# Reshaping a nanobody against a molybdopterin synthase subunit

The surface this nanobody covers is a largely hydrophobic patch of strand, loop and helix, with an acidic residue in one loop. It belongs to the molybdopterin synthase sulfur carrier subunit from Hypocreales. All structures and binding outcomes here come from computation, not experiment.

Target sequence: MRGDQRKSSKFPSSTSNNFLSTTQSSPNFLEFSRHLASTMSSVPKPPTGHFNVLYFASASSFTGKDYEALPATMPLNKLFAELESKYPGMKAKILDSCLVTVNLDYVDSPSEEGASDTVIQEADEVAIIPPVSSG

Starting nanobody: EVQLVESGGGVVQPGGSLRLSCAASGFTFSNSDMYWYRQAAGIERELIARIFFYGRTEYVDSVKGRFTISRDNSENTMYLQMNSLRAEDTGLYYCAKNLTRSLSVENLIWGQGTLVTVSS

Modelled complex:
């Protein structure tokens, strides 16, 4: 587990998000950050007791979905197992190389540092982000 | 303690090129997304480029195709290659990182900046 003394203390940006709350449309906003914010605002809140998984790029193509709600509370390693069960082959093609965020914060993949202790809570937004080559 | 030290700024004619460097210390560079910002006189700092810890790059439209952000994790250094420079590129260039490992740009740590002047 990585010891970042600030990683759990303050995330006002995910709820009152400064890049979303900027009063002027600025061409200087990064395209990925703008896309992520737009996607999150267009996704319905999950049912009570659930969280959302958001699929980007090839993860969206593989699952045929942009998002889905799943029952909380769930350890991240269990999420990966559930996704492989539901979408056979997803582990080898997507999950082994993807990045994961929870509410915009990067979290370690279950296969990178031994046992993951990340637990996904109700109303969390979990993003599955396959790395893509940049042009 | 986190330190970001920019270098490579200078005076150049329009159409010229410069390469900026950001030497980083006090954190795990290979796990951090890194940013270039610039600030012209009388204007707020503007984000111009991001490089993700895994190497993907993003640019604002005004520099796309002219600027290239890159990183060397073995040297803990980020770069900005600036080509086809224009007068509006004049300003103080900062490297930055998020205080935490996050996609948000809300809480950044900054270097001191390096000055780029594009004039004939």
């Amino acid at each position: 587990m990585r010891g970042d003394q600030r990683k759990s203390s303050k995330f006002p940006s995910s709820t009152s998000n400064n890049f979303l709350s900027t009063t002027q449309s600025s061409p200087n906003f990064l395209e990925f950050s703008r896309h992520l914010a737009s996607t999150m605002s267009s996704v319905p809140k999950p049912p009570t007791g659930h969280f959302n998984v958001l699929y980007f790029a090839s993860a969206s193509s593989f699952t045929g979905k942009d998002y889905e709600a799943l029952p909380a509370t769930m350890p991240l390693n269990k999420l990966f197992a559930e996704l492989e069960s539901k979408y056979p082959g997803m582990k080898a093609k997507i999950l082994d190389s993807c990045l994961v965020t929870v509410n915009l914060d990067y979290v370690d993949s279950p296969s990178e540092e031994g046992a993951s202790d990340t637990v996904i809570q109700e109303a969390d937004e979990v993003a599955i982000i396959p790395p893509v080559s940049s042009g | 303690e986190v330190q970001l030290v920019e270098s490579g700024g200078g005076v150049v004619q329009p159409g010229g090129s410069l390469r900026l460097s950001c030497a980083a210390s006090g954190f795990t560079f290979s796990n951090s997304d890194m940013y270039w910002y610039r600030q012209a006189a009388g204007i707020e700092r503007e984000l111009i480029a991001r490089i993700f810890f895994y190497g993907r790059t993003e640019y604002v439209d005004s520099v796309k195709g002219r600027f290239t952000i890159s990183r060397d994790n073995s040297e803990n250094t980020m770069y900005l290659q600036m080509n086809s420079l224009r007068a509006e590129d004049t300003g103080l260039y900062y490297c930055a990182k998020n205080l935490t490992r996050s996609l948000s740009v809300e809480n950044l740590i900054w270097g001191q900046g390096t000055l780029v002047t594009v004039s004939s």

Numbering is sequential along each chain, not by an antibody scheme. Initially, binder residues Arg101 to Leu103 in CDR3 run alongside the target loop from Leu104 to Tyr106, while CDR2 covers target Phe32, Leu99 and Pro131. Each candidate is built from and compared with the best design so far, called the parent.

## Candidate 1: S104P

For S104P, the prediction is much weaker binding than the parent's. Binder Ser104 in CDR3 has no lasting target contact, yet the proline variant cannot be placed reliably. Proline restricts the backbone, so it may distort the neighboring stretch that hydrogen-bonds to the target loop. The parent stays.

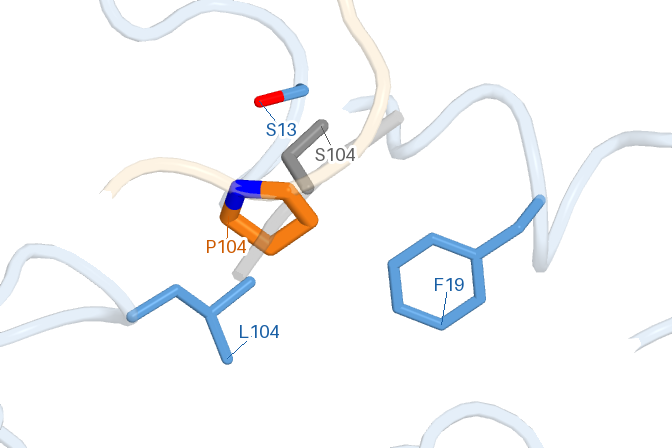
S104P is laid onto the parent's pose, with the old side chain gray, the new one orange, and target Ser13, Phe19 and Leu104 blue. Each close-up shows one of several predicted models, with close polar atoms joined by dashes; the text counts only contacts that most of the models share.

## Candidate 2: R56Y and L99P

As modelled, R56Y with L99P makes little difference to binding. In CDR2, Arg56 rests against target Phe32, whereas tyrosine meets target Val132 and Ser133. Binder position 99 in CDR3 makes no consistent contact either way. The nanobody shifts, and its Leu103 stops packing against target Leu104. Gains and losses may cancel, and neither substitution is kept.

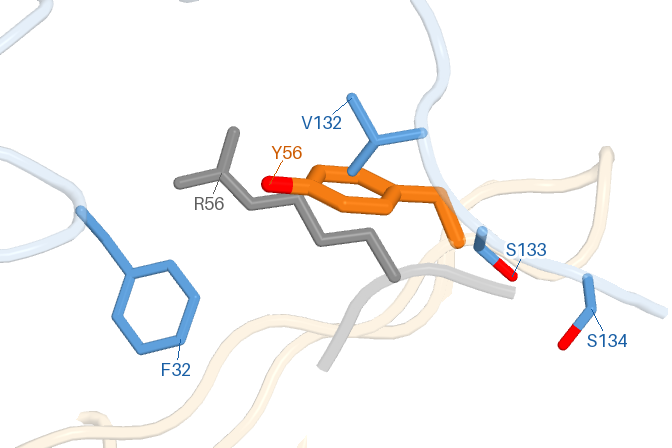
R56Y is shown with target Phe32, Val132, Ser133 and Ser134.

## Candidate 3: Y54Q

Introducing Y54Q into the parent leaves its predicted grip about the same. Tyr54 in CDR2 lies against target Leu99 and Pro131, while glutamine, in a shifted pose, retains only Leu99. The ring's contact with Pro131 therefore seems dispensable here. With no gain, tyrosine stays.

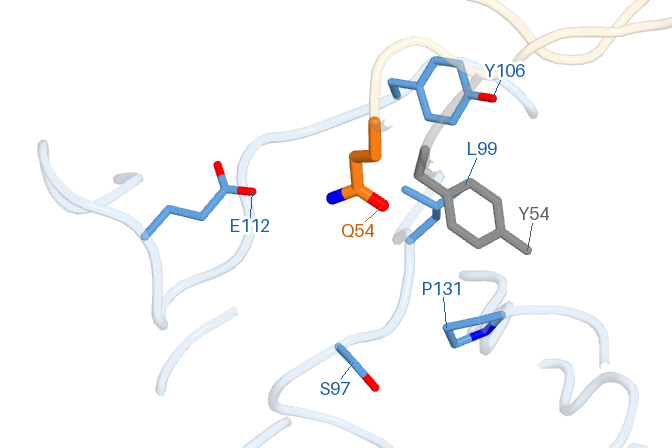
Y54Q is shown near target Leu99, Tyr106 and Pro131.

## Candidate 4: R101N

The modelled interaction with the target suffers greatly from R101N. Arg101 in CDR3 forms a backbone-to-backbone hydrogen bond with target Tyr106 and also packs against it. The asparagine variant has no dependable binding geometry, perhaps because a short amide cannot replace arginine's long side chain beside an aromatic ring. It is dropped.

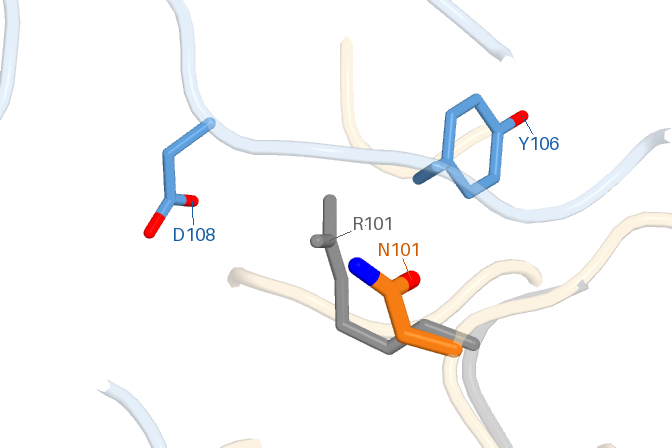
R101N is overlaid on the parent's pose beside target Tyr106 and Asp108.

## Candidate 5: R101S

For R101S, computed binding falls far below the parent's. Serine could in principle make the same backbone bond to target Tyr106, but no trustworthy pose emerges. This suggests that the backbone pairing needs support from the side chain, and Arg101 remains.

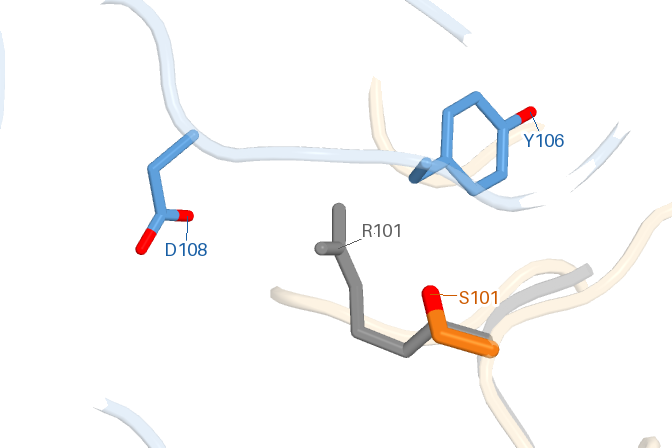
R101S is superimposed on the parent's pose near target Tyr106 and Asp108.

## Candidate 6: D33F and T57L

Together, D33F and T57L are a large predicted loss for binding. Asp33 in CDR1 touches and hydrogen-bonds to target Tyr106, while Thr57 in CDR2 has no stable contact. The variant's placement is uncertain. Exchanging a hydrogen-bond acceptor for a bulky ring is a plausible cause, but the two effects cannot be separated. Both substitutions are discarded.

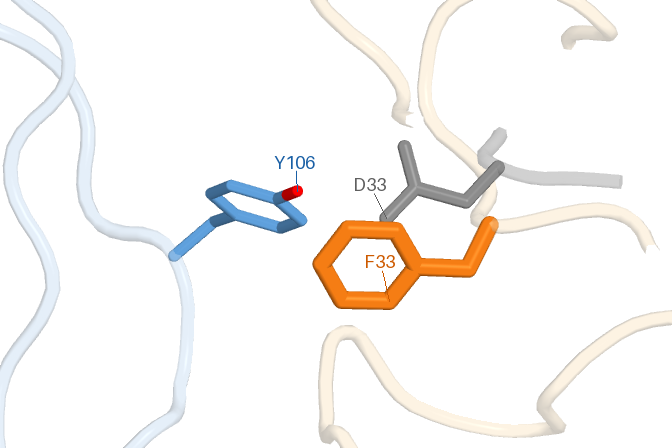
D33F is laid onto the parent's pose next to target Tyr106.

## Candidate 7: R101Y

Putting R101Y into the parent sharply loosens its modelled hold. An aromatic ring might seem a good partner for target Tyr106, yet this candidate finds no convincing pose and is set aside. Bulk alone apparently cannot replace arginine, whose charge or flexibility may matter.

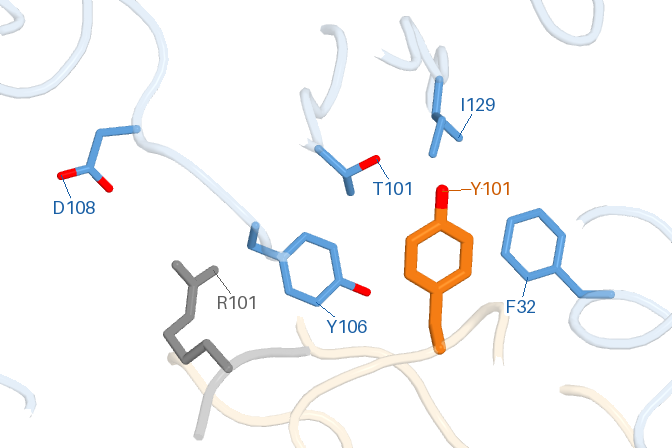
R101Y is overlaid on the parent's pose among target Phe32, Thr101, Tyr106, Asp108 and Ile129.

## Candidate 8: F52I

The predicted interaction weakens with F52I. Binder Phe52 in CDR2 sits against Phe32 on a target helix, and with isoleucine the complex cannot be modelled with confidence. Both side chains are hydrophobic, so the flat ring probably fits in a way that a branched chain cannot. Phe52 is retained.

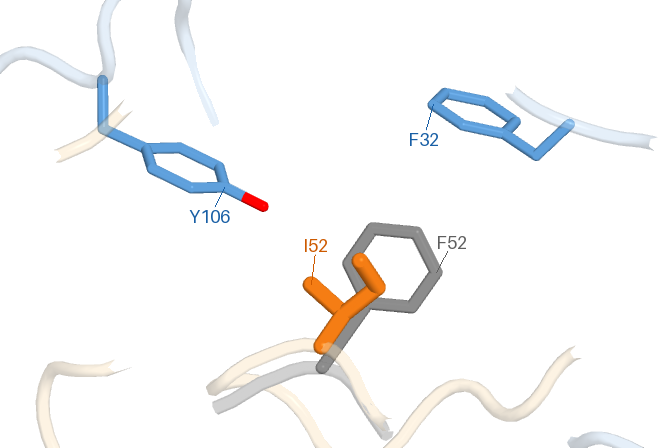
F52I is superimposed on the parent's pose with target Phe32 and Tyr106.

## Candidate 9: S104R

For S104R, the prediction is stronger binding than the parent's. Where serine has no regular partner, this CDR3 arginine forms a salt bridge with target Asp105, hydrogen-bonds to the backbone of target Asn103 and leans against target Leu104 as the pose adjusts. Its reach and positive charge appear well matched to this acidic loop. This candidate becomes the parent.

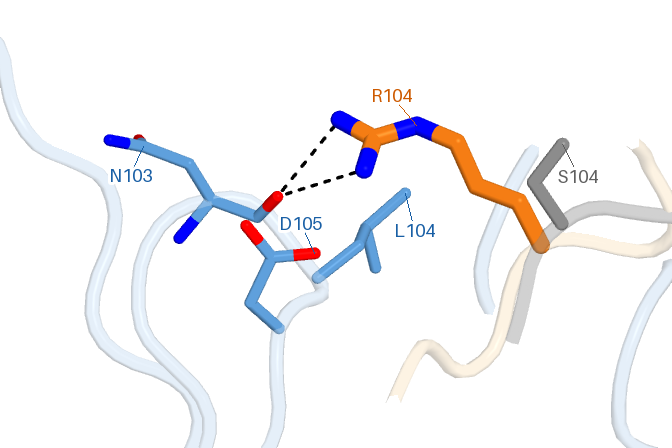
S104R is shown with target Asn103, Leu104 and Asp105, the old binder laid onto the new pose.

## Candidate 10: R101H

By prediction, R101H is a loss for binding. Histidine preserves both the backbone bond and the packing with target Tyr106, but the nanobody moves and its Leu103 loses touch with target Leu36. Arginine may thus help position the rest of CDR3, and it stays.

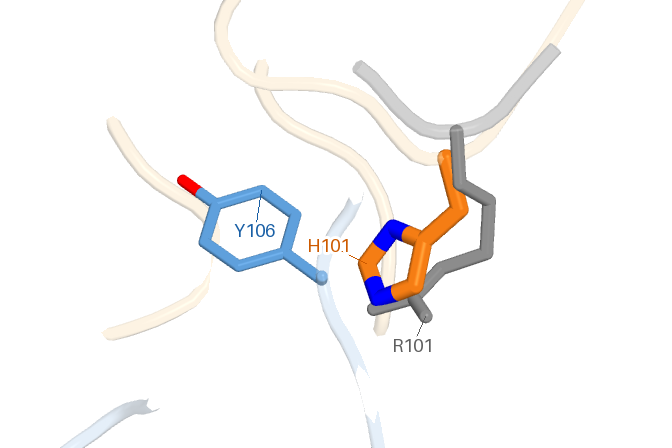
R101H is shown beside target Tyr106.

## Candidate 11: E58D

Adding E58D to the parent tightens its computed grip. In the current parent, Glu58 of CDR2 touches target Leu30 and Phe32 and hydrogen-bonds to the Phe32 backbone. Aspartate keeps these contacts in a shifted pose, adding packing with target Glu31 and hydrogen bonds to the Glu31 and Ser33 backbones and the Ser33 side chain. The shorter acid probably sits better at the start of this helix, where backbone amides need acceptors. E58D is carried forward with S104R.

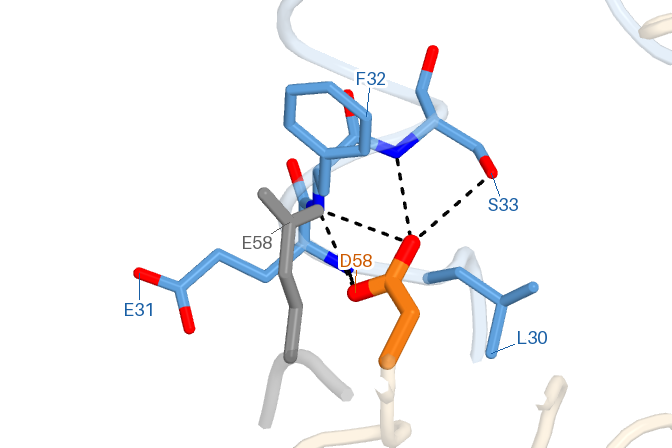
E58D is shown with target Leu30, Glu31, Phe32 and Ser33.

## Candidate 12: Y54F

The modelled interaction is essentially unaffected by Y54F. Although the pose moves, phenylalanine covers target Leu99 and Pro131 as tyrosine does. The hydroxyl seems to contribute little on this nonpolar surface, and the parent stands.

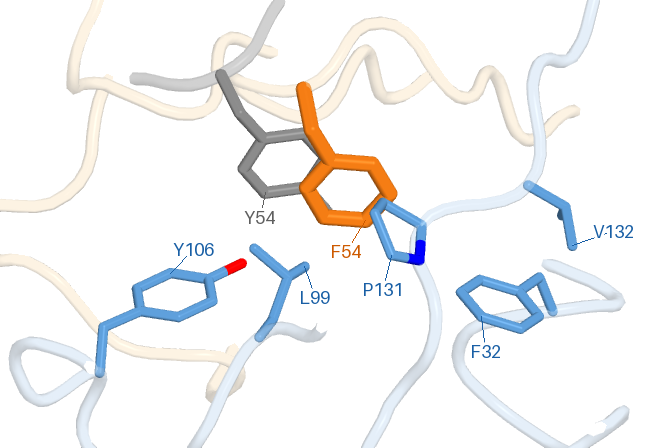
Y54F is shown among target Phe32, Leu99, Tyr106, Pro131 and Val132.

## Candidate 13: Y54F and S102T

For Y54F with S102T, predicted binding improves on the parent's. Binder Phe54 still meets target Leu99 and Pro131. In CDR3, Thr102 repeats serine's hydrogen bonds to target Asp105 and the target Leu104 backbone, so the contacts do not explain the gain, though the pose shifts. Since Y54F alone is neutral, the benefit likely comes from S102T or the pairing, perhaps because branched threonine steadies the loop. Both substitutions join the parent.

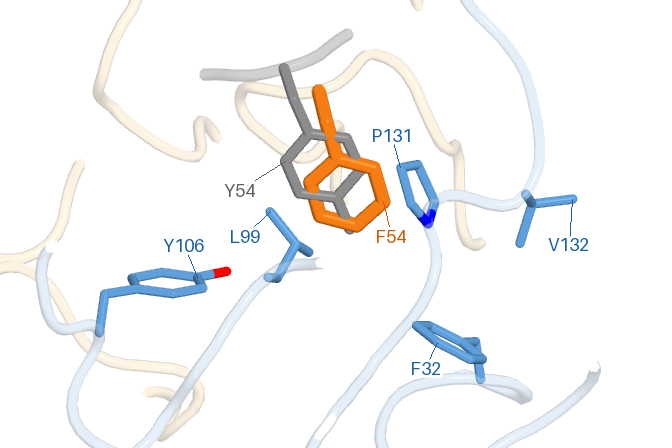
Y54F in the double variant is shown near target Leu99, Tyr106 and Pro131.

## Candidate 14: D33E

As computed, D33E is a severe loss for binding. Binder Asp33 nestles against target Tyr106 and hydrogen-bonds to it, while the glutamate variant has no reliable placement. The charge is unchanged, so the extra methylene probably spoils a close geometric fit. Aspartate stays.

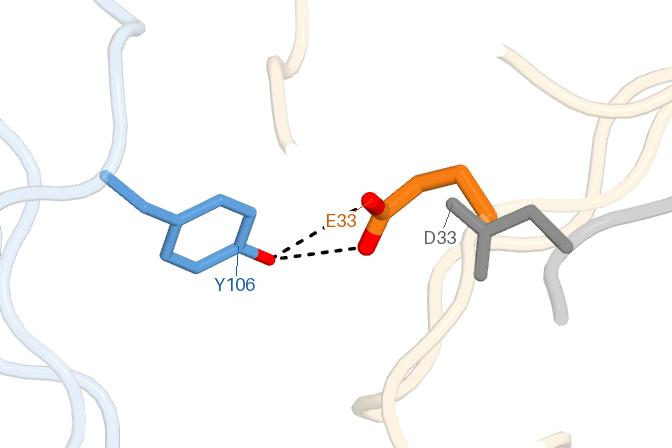
D33E is shown next to target Tyr106.

## Candidate 15: R101V

Building R101V into the parent greatly weakens its predicted hold. Arginine's contacts with target Tyr106 give way to an uncertain pose. Valine is short and branched, and its hydrophobicity seems no replacement for a long, charged side chain. The parent is kept.

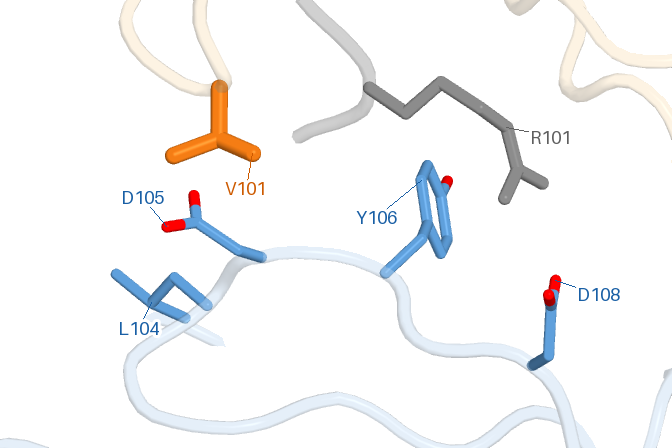
R101V is laid onto the parent's pose near target Leu104, Asp105, Tyr106 and Asp108.

## Candidate 16: F54W

The computed interaction is about the same with F54W. Tryptophan keeps target Leu99 and Pro131 and also reaches target Tyr106, while a change in pose brings binder Arg45 against target Phe11. The added contact brings no evident advantage at this seemingly tolerant position, so Phe54 remains.

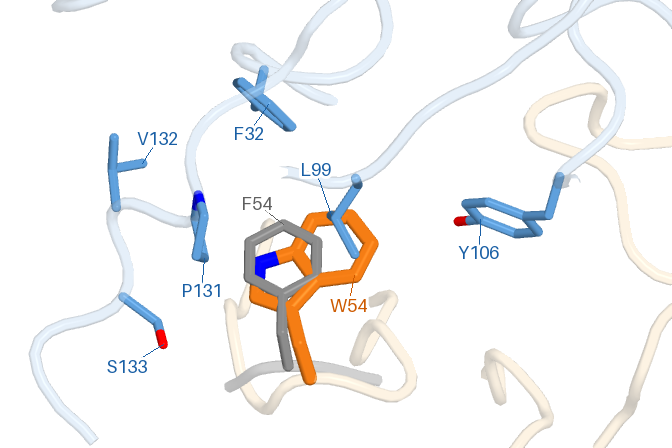
F54W is shown with target Phe32, Leu99, Tyr106 and Pro131.

## The resulting design

The best design is candidate 13, carrying Y54F, E58D, S102T and S104R. It is predicted to bind far better than the starting nanobody, with moderate confidence in the modelled interface.

Final nanobody: EVQLVESGGGVVQPGGSLRLSCAASGFTFSNSDMYWYRQAAGIERELIARIFFFGRTDYVDSVKGRFTISRDNSENTMYLQMNSLRAEDTGLYYCAKNLTRTLRVENLIWGQGTLVTVSS

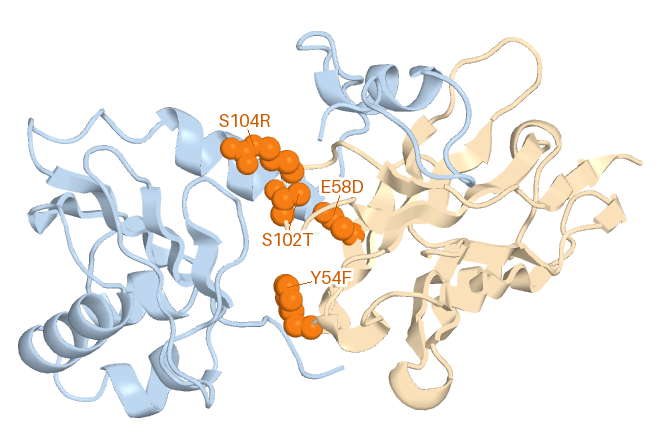
The whole final complex shows the target in pale blue and the binder in pale orange, with side chains that differ from the start as orange spheres.

## What this target wants from a binder

Along the target loop from Asn103 to Tyr106, the predictions favor a CDR3 that pairs backbone to backbone through Arg101 and Leu103, offers a hydroxyl from Thr102 and reaches target Asp105 with Arg104. They also favor short acids on the binder: Asp33 for target Tyr106, and Asp58 for the helix beginning at target Glu31.

On the hydrophobic surface, they favor an aromatic ring at binder position 52 against target Phe32, with binder Phe53 and Phe54 over target Leu99. Position 54 is permissive, with tyrosine, glutamine, phenylalanine and tryptophan faring similarly where compared.

The binder changes to avoid are proline at 104, isoleucine at 52, a longer acid at 33 or 58, and replacement of Arg101, where every alternative tried lowers predicted binding.